Designing a minibinder against a gammaproteobacterial RNA helicase

This site on an RNA helicase from Gammaproteobacteria mixes exposed backbone, nonpolar patches, and both acidic and basic side chains. A binder has to displace water from that surface while finding new partners for the polar groups it covers.

Target sequence: MRFLEVEEFDAAIIFTRTKTGTIDITELCERNGYRTAALNGDMTQQAREQTLDKLRSGRLDILVATDVAARGIDIERISLVINYDIPLEEESYVHRIGRTGRAGRSGRALLFVEPRERRLLRNIENLIKKPINEVAIPNHEILMEKRREKFKARISKQLEHHDLEKYRELLEDLFTADQDHEELAAAMMMLLQEKQKLILHRIRCACCPF

Starting binder, 67 residues: SSKYFFETDVGNIYPIMLALMKRKAKGMNKEEIIEALKEMFKDFGLDPDDEELFNKFLEEVIEYKSQ

Computed backbone of the complex, before any changes:
């Protein structure tokens, strides 16, 4: 689960090879506070559509699926694909990562590989004509730094927005000139924390690499 | 568990879809390629009736096969 805490995403889809894998990973994600649902071949079409609607509307953050169950999913929120089990066929990899990266939106794909599975990795690289780079899981401090850098960049862009003066005028209307602007900004950041996490709950025990 | 982690950016899936289609097109005639491309568009949530995009993919696959 550490990889989910260090990755910034809107919604994620996690692929496993088996139905049992979808159940196990869903339970793991739920225990770690993520709104998660499984998608597998045992579901009716109605149950499938209800689950997808929940993901679309923001009532779910993570979908855990088998390859067959996830075919054709086109949900804009999906910004992260995780291959928990490397697919046995390289074509499946393409279908999996195709759940993100649509219509000019960027996305990211993670792939977990056991040492004995490196041949499967090479087969995938040969198919997609791109290298797949090994990465270390960033620690909590690195993730927090990246999130704060992105936040600072968004604020800098907002400072150039043509509507900024309208909100400056509203600020002067709502608050007195003798209020500490730094304290007001901090209070606004606390309100923003509810919608976009700027302060992640720290994992004090370093014994959980996942 | 001794798993290694790998990452790639999925900035635009279309070149990767094209690479997959080019591999699948080996041994197919034009009609078979058209059918397979329609199925791929559906699998990736794209409209096969989007003639501009569909014909762009089809032309690339046919051109590749002729080389």
């Amino acid at each position: 689960m550490r990889f989910l805490e260090v990755e910034e995403f809107d919604a994620a889809i996690i692929f496993t090879r088996t139905k049992t894998g979808t159940i196990d990973i869903t339970e793991l994600c739920e225990r770690n506070g993520y709104r998660t649902a499984a998608l597998n071949g045992d579901m009716t079409q109605q149950a499938r559509e209800q689950t997808l609607d929940k993901l679309r509307s923001g009532r779910l953050d993570i979908l855990v699926a088998t390859d067959v169950a996830a075919r054709g999913i086109d949900i804009e929120r999906i910004s992260l694909v995780i291959n928990y089990d490397i697919p046995l066929e390289e074509e499946s990899y393409v279908h999996r990562i195709g759940r993100t990266g649509r219509a000019g939106r960027s996305g990211r794909a993670l792939l977990f590989v056991e040492p004995r599975e490196r041949r499967l990795l090479r087969n995938i690289e040969n198919l997609i004509k791109k290298p797949i780079n090994e990465v270390a899981i960033p620690n909590h401090e690195i993730l927090m730094e990246k999130r704060r850098e992105k936040f600072k960049a968004r604020i800098s862009k907002q400072l150039e927005h043509h509507d900024l003066e309208k909100y400056r005028e509203l600020l002067e209307d709502l608050f007195t000139a003798d209020q500490d602007h730094e304290e007001l900004a901090a209070a606004m950041m606390m309100l923003l924390q509810e919608k976009q996490k700027l302060i992640l709950h720290r994992i004090r025990c370093a014994c959980c690499p996942f | 568990s001794s798993k290694y982690f790998f990452e790639t950016d999925v900035g635009n899936i279309y070149p990767i879809m094209l690479a997959l289609m080019k591999r699948k097109a080996k041994g197919m005639n034009k009609e078979e390629i058209i059918e397979a491309l329609k199925e791929m568009f559906k699998d990736f949530g794209l409209d096969p009736d989007d003639e501009e995009l569909f014909n762009k993919f089809l032309e690339e696959v046919i051109e590749y096969k002729s080389q």

The binder pairs a strand with the target's backbone and brings two helices against the neighbouring surface. All structures and outcomes here are computational predictions, plausible but not measured by experiment. Every replacement is made in the binder, and each trial is compared with the parent sequence, meaning the best design so far.

1. Is this binder improved by Thr8Glu + Gly11Ser + Asp43Glu? It appears so in the model, and the variant becomes the parent sequence. On the strand, Glu8 keeps the backbone bond to target Ala109 and adds a hydrogen bond to Tyr93 and a salt bridge to Lys130. On the second helix, the longer Glu43 bridges to target Arg99 as well as Arg71. Ser11 only grazes a target loop. Better charge pairing is a likely reason, but no single replacement can take the credit.

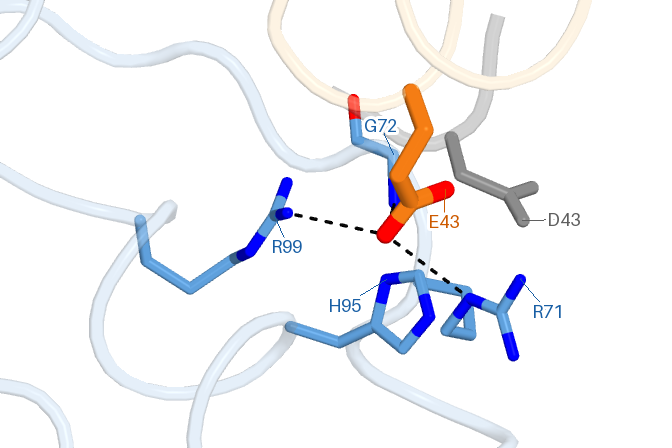
Asp43Glu beside target Arg71, Gly72, His95 and Arg99, with the old side chain gray, the new one orange and the target's residues blue. In every panel, a dashed line is a polar contact in that particular model; the description keeps to bonds found in a majority of the models.

2. Following Phe6His + Phe44Tyr, how does the binder compare with the parent sequence? It is predicted to bind far worse. In the parent, Phe6 on the strand lies against target Val113, Leu121 and Ile132, while Phe44 on the second helix covers Val94, His95 and Gly98. Both replacements bring polar atoms to largely nonpolar patches, but the model cannot place this variant reliably, so the cause is uncertain.

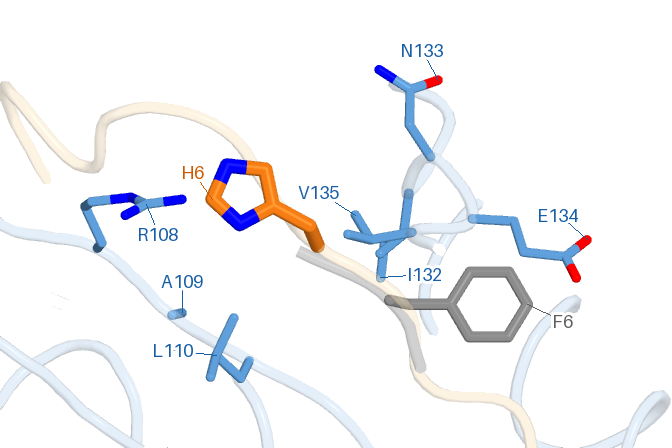
Phe6His with target Leu110, Ile132, Asn133 and Glu134.

3. Does the Lys3Arg variant represent an improvement in binding? Yes, a predicted improvement, and it is carried forward. Just before the strand, Arg3 keeps lysine's salt bridge to target Asp85, its hydrogen bond to the Tyr84 backbone and its contact with Phe112, while losing touch with Val113 and Glu114. Arginine's broad charged tip may suit this acidic spot, though the contacts do not explain the gain.

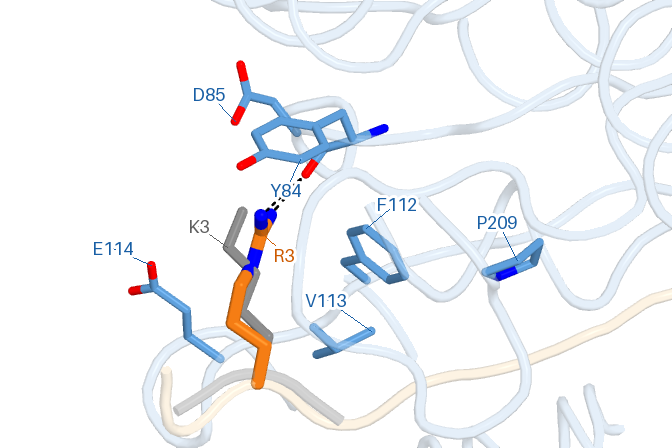
Lys3Arg with target Tyr84, Asp85, Phe112 and Glu114.

4. Is the binder improved by Glu7Asp + Tyr64Leu? It appears not; predicted binding worsens. The shorter Asp7 still bridges from the strand to target Arg108 and no longer sits close to the target's own Glu7, but it gives up contact with Leu110. Position 64, on the third helix, has no lasting target contact in either form. The cost could lie in that lost contact or within the binder's fold.

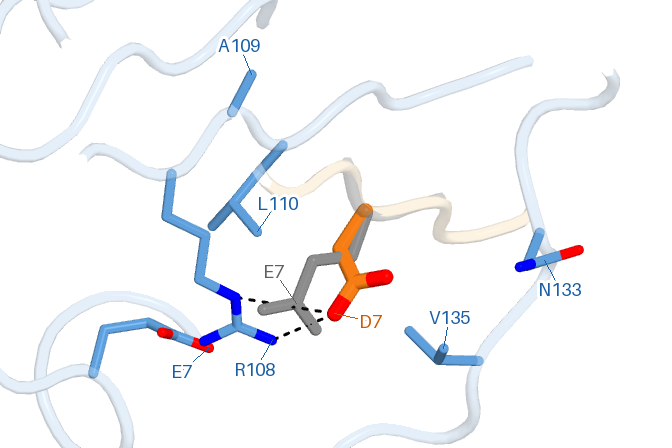
Glu7Asp with target Glu7, Arg108, Leu110 and Val135.

5. Following Ser11Thr, how does the binder compare? It is expected to bind worse. In the current parent, Ser11 in the loop after the strand rests against target Ser106 and hydrogen-bonds to the Gly107 backbone. Thr11 loses that bond and merely brushes the target. Threonine also has a hydroxyl, so its extra methyl probably prevents the same close approach.

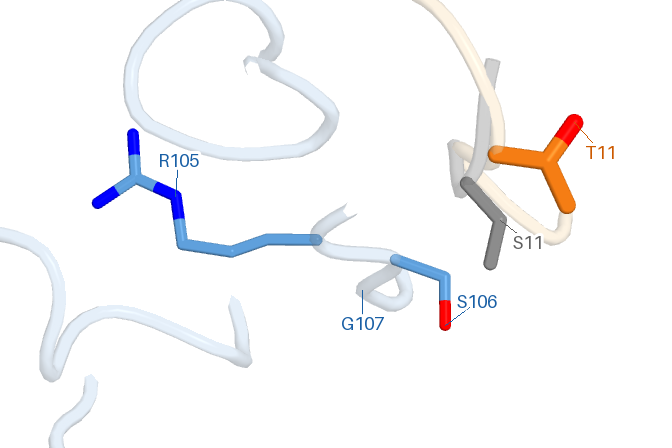
Ser11Thr with target Arg105, Ser106 and Gly107.

6. Does Phe5Ile + Glu8Gln represent an improvement? Yes, the model favors it, and it becomes the parent sequence. Ile5 keeps contact with target Phe112, Val135 and Ile137 but leaves Phe3 and Leu110. Gln8 gives up the salt bridge to target Lys130, keeps the hydrogen bond to Tyr93, and settles against Tyr93 and Ile132. Isoleucine favors strands, and a neutral amide is cheaper to bury than a carboxylate, so either could be helping.

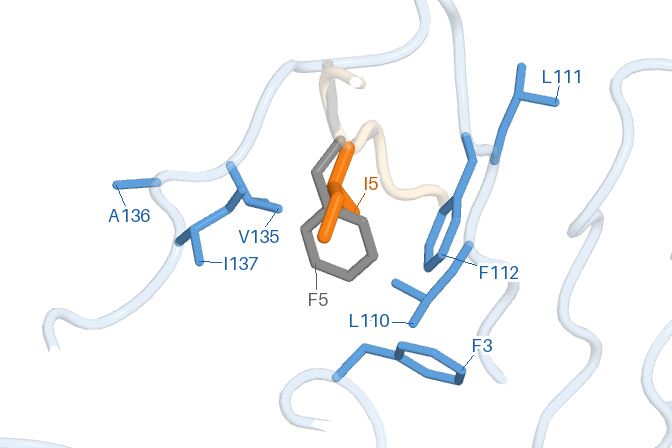
Phe5Ile with target Phe3, Leu110, Phe112, Val135 and Ile137.

7. Is the binder improved by Val10Ala + Ile16Asp? The prediction is that it is, and both replacements are kept. In the loop, Ala10 retains the backbone bond to target Gly107 and contact with Arg108, but no longer reaches Ile97, Thr100 or Ala109. On the first helix, Asp16 also leaves target Ile97, stays against Val94 and Ile128, and forms a salt bridge with Lys130. Giving that lysine an acidic partner again may outweigh the lost nonpolar contact, though neither change is tested alone.

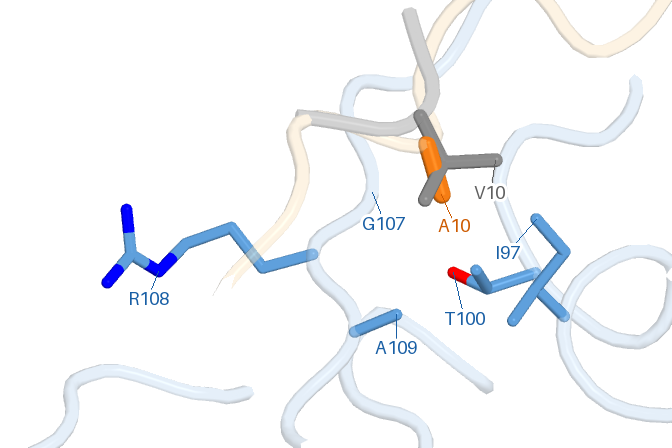
Val10Ala with target Ile97, Thr100, Gly107 and Arg108.

8. Following Phe6Tyr + Arg23His, how does the binder compare? It is predicted to bind comparably, so the parent sequence stays. Tyr6 preserves phenylalanine's contacts, including target Val113, Leu121 and Ile132. On the first helix, His23 trades a salt bridge with target Glu90 for a hydrogen bond with Glu91 and remains against Leu127. Each seems a fair substitute, although opposing effects could be cancelling.

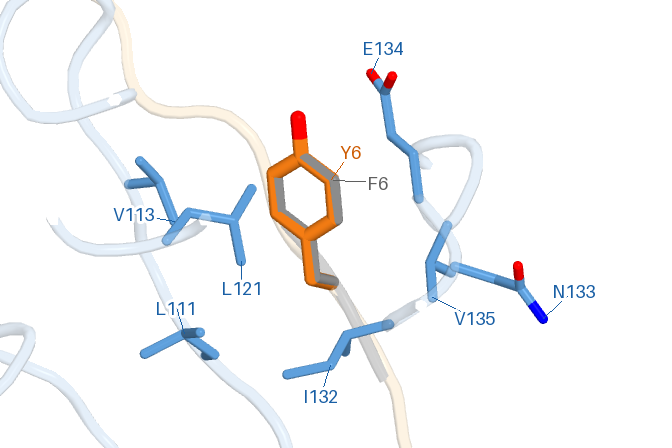
Phe6Tyr with target Val113, Leu121, Ile132 and Glu134.

9. Does Phe6Leu + Asp16Lys represent an improvement? No, a large predicted regression. Leu6 reaches the same target residues as phenylalanine, though without a broad, flat ring. Lys16 gains contact with target Ile97 but loses the salt bridge to Lys130, and puts a positive charge where a negative one was paired. The charge reversal is the more visible problem, yet a poorer fit at position 6 may contribute.

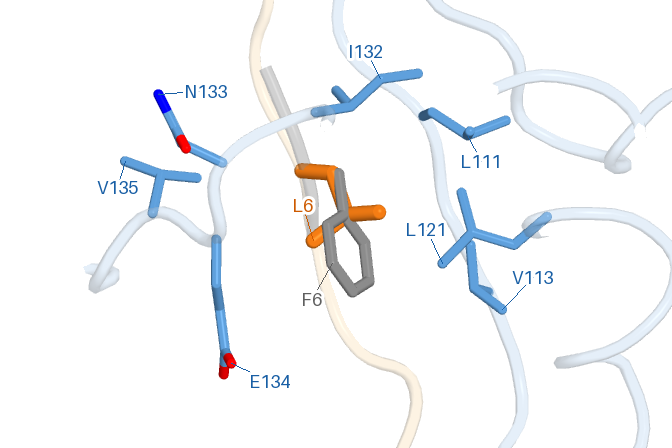
Phe6Leu with target Val113, Leu121, Ile132 and Glu134.

10. Is the binder improved by Arg23His alone? It appears not; predicted binding is about the same, and Arg23 stays. Histidine again exchanges target Glu90 for Glu91 while touching Leu127, so a hydrogen bond seems to serve as well as a salt bridge here. This also suggests that Phe6Tyr is close to neutral in trial 8.

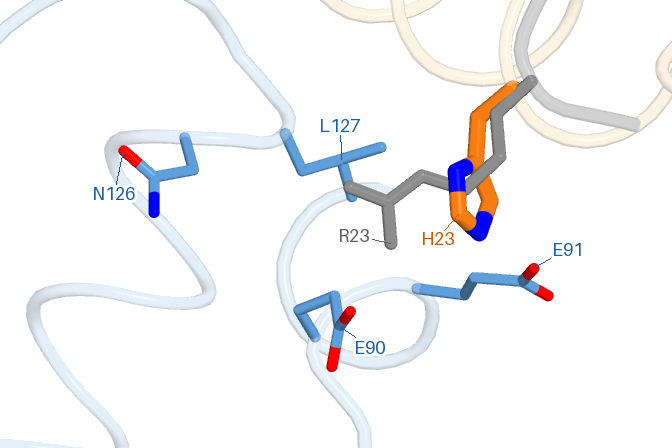
Arg23His with target Glu90, Glu91 and Leu127.

11. Following Phe6Tyr + Ala19Gln, how does the binder compare? Its computed binding is comparable, and neither replacement is kept. Tyr6 once more reproduces phenylalanine's contacts, which suggests room for a hydroxyl on the ring. On the first helix, Gln19 keeps alanine's contact with target Ile128 and extends to Lys129, with no evident benefit.

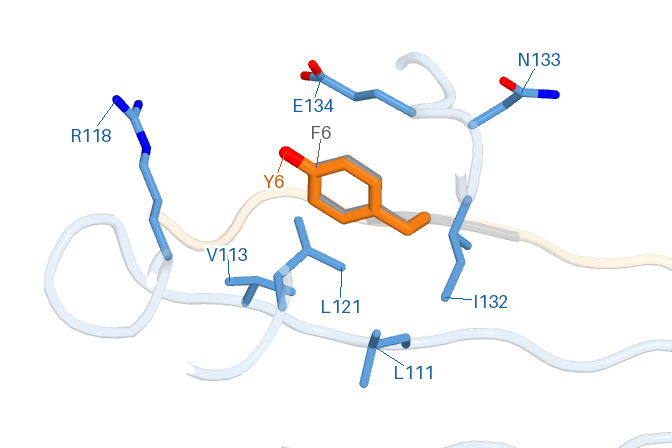
Phe6Tyr with target Val113, Arg118, Leu121 and Ile132.

12. Does Asp16Asn + Phe44Lys represent an improvement? No, predicted binding falls sharply. Neutral Asn16 loses the salt bridge to target Lys130 and contact with Ile128. Lys44 hydrogen-bonds to the backbone of target Val94, but gives up the ring's snug contact with Val94 and His95 and brings its charge near Arg99. Binder Ile13 also loses its hold on target Ile97 and Gly98. Both replacements look costly, in unknown shares.

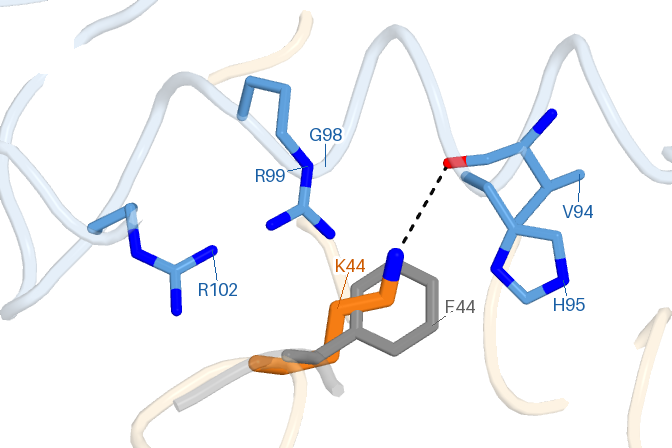
Phe44Lys with target Val94, His95, Gly98 and Arg99.

13. Is the binder improved by Asp16Ala + Met17Leu? It appears not; modelled binding worsens. Ala16 still touches target Val94 but reaches neither Ile128 nor Lys130. Its helix neighbour at position 17 only skims target Val94, whether methionine or leucine. The missing aspartate is the likelier cause, in line with trials 9 and 12, though an effect of Leu17 cannot be excluded.

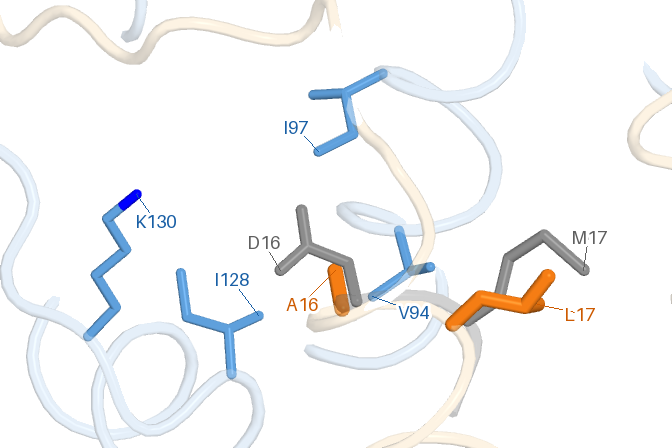
Asp16Ala + Met17Leu with target Val94, Ile97, Ile128 and Lys130.

14. Following Phe6Met + Glu43Asn, how does the binder compare? It is predicted to bind worse. Flexible Met6 keeps most of the ring's contacts but misses target Val113. Asn43 hydrogen-bonds to target His95 and Arg99, yet loses the salt bridges to Arg71 and Arg99 and the bond to the Gly72 backbone. A neutral amide probably serves these arginines poorly, and Met6 may add to the loss.

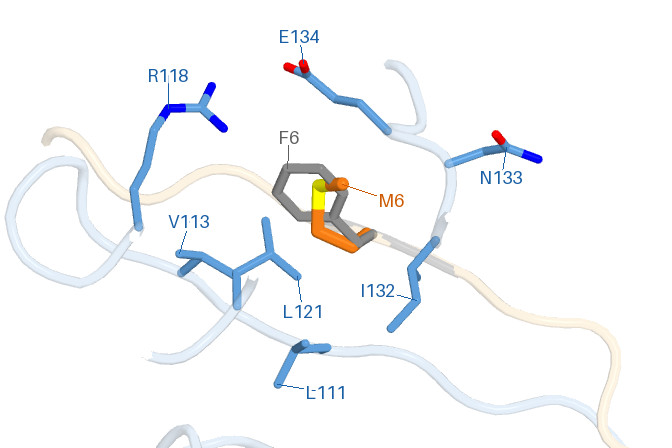
Phe6Met with target Val113, Leu121 and Ile132.

15. Does Leu20Asn represent an improvement? No, the model predicts a large regression. On the first helix, Leu20 nestles among target Glu91, Val94, His95 and Leu127, whereas Asn20 reaches only Glu91 and Val94. The amide gains no hydrogen bond to the target in return, and asparagine is a poor helix former. As the only change, it shows how much this position matters, probably as a nonpolar anchor.

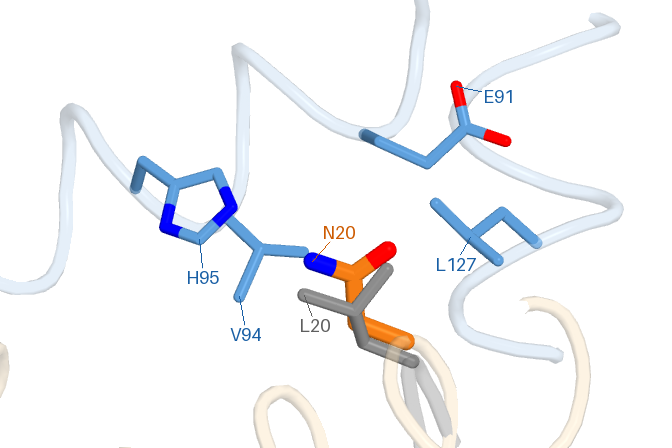
Leu20Asn with target Glu91, Val94, His95 and Leu127.

16. Is the binder improved by Met17Tyr + Phe44Thr? It appears not; predicted binding is far worse. Thr44 vacates the patch formed by target Val94, His95 and Gly98 and bonds only through its backbone, while neighbouring Glu43 loses its salt bridge to target Arg71. Tyr17 reaches target Val94 and Gly98 and hydrogen-bonds to Arg99. A ring supplied from the first helix apparently cannot stand in for Phe44, and may carry its own cost.

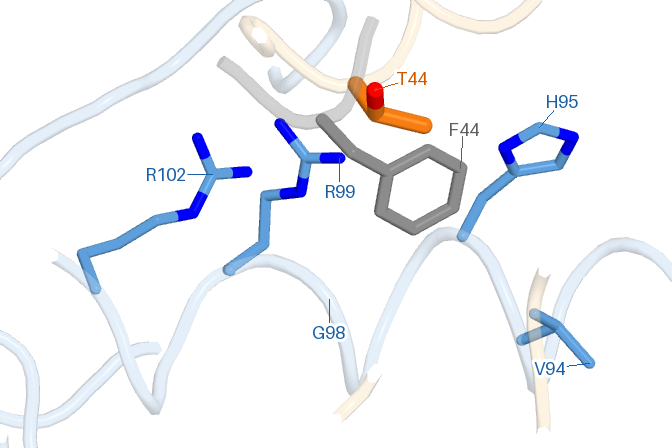
Phe44Thr with target Val94, His95, Gly98, Arg99 and Arg102.

17. Following Glu7Lys + Glu43Asp, how does the binder compare? It is expected to bind worse. Lys7 gains a salt bridge to the target's Glu7, but faces a like charge in Arg108, which the parent's glutamate pairs with. Asp43 still bridges to target Arg71 and Arg99 and hydrogen-bonds to His95, though its backbone no longer bonds to Arg102. Repulsion at position 7 is a plausible cause, as is shorter reach at 43.

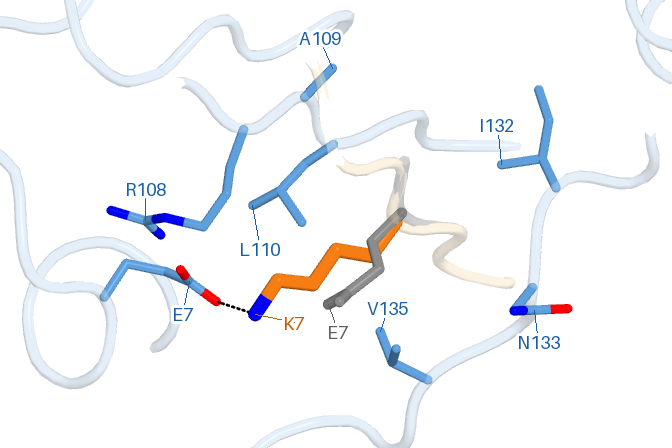
Glu7Lys with target Glu7, Arg108, Leu110 and Val135.

18. Does Phe44Ser represent an improvement? No, a predicted regression. Ser44 makes a backbone hydrogen bond to target Arg102 but leaves the Val94, His95 and Gly98 patch without its ring. Binder Leu20 also loses contact with target His95, and Asp16 with Val94. This lone replacement supports the inference that Phe44 both covers the patch and steadies nearby contacts.

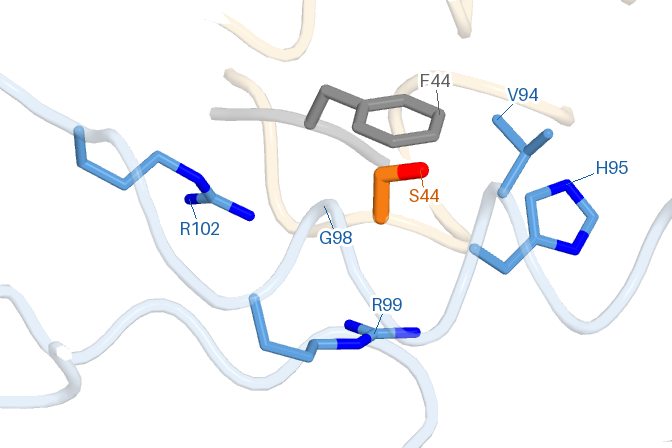
Phe44Ser with target Val94, His95, Gly98 and Arg102.

The best design is the one from trial 7, which carries Lys3Arg + Phe5Ile + Thr8Gln + Val10Ala + Gly11Ser + Ile16Asp + Asp43Glu. It is predicted to bind far better than the starting binder, and its interface is modelled with confidence.

Final sequence: SSRYIFEQDASNIYPDMLALMKRKAKGMNKEEIIEALKEMFKEFGLDPDDEELFNKFLEEVIEYKSQ

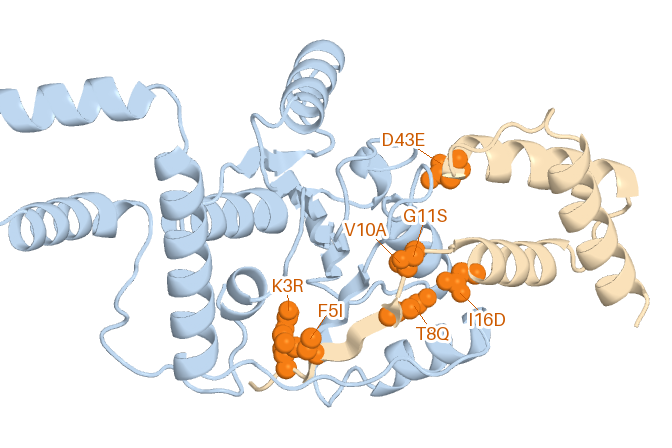
The final complex, with the target pale blue, the binder pale orange and the side chains that differ from the start as orange spheres.

The predictions favor a binder whose strand, at positions 4 to 8, pairs with the target's backbone, supported by nonpolar anchors. Leu20 against target Val94 and Leu127, and Phe44 over Val94, His95 and Gly98, have the clearest support. Position 6 appears to prefer phenylalanine or tyrosine, although the other residues are tried only alongside a second replacement. Isoleucine suits position 5.

Around these anchors, the model favors Arg3 near target Asp85 and Glu114, Gln8 by Tyr93, and a small Ala10 and Ser11 along the Gly107 loop. It also favors acids facing the target's basic residues: Glu7 at Arg108, Asp16 at Lys130, and Glu43 at Arg71 and Arg99. Apart from Arg3 and Ser11, these preferences rest on combined replacements. Positions 19 and 23 seem more tolerant. The predictions argue against small or polar residues at 20 and 44, threonine at 11, and removing or reversing the negative charges at 7, 16 and 43.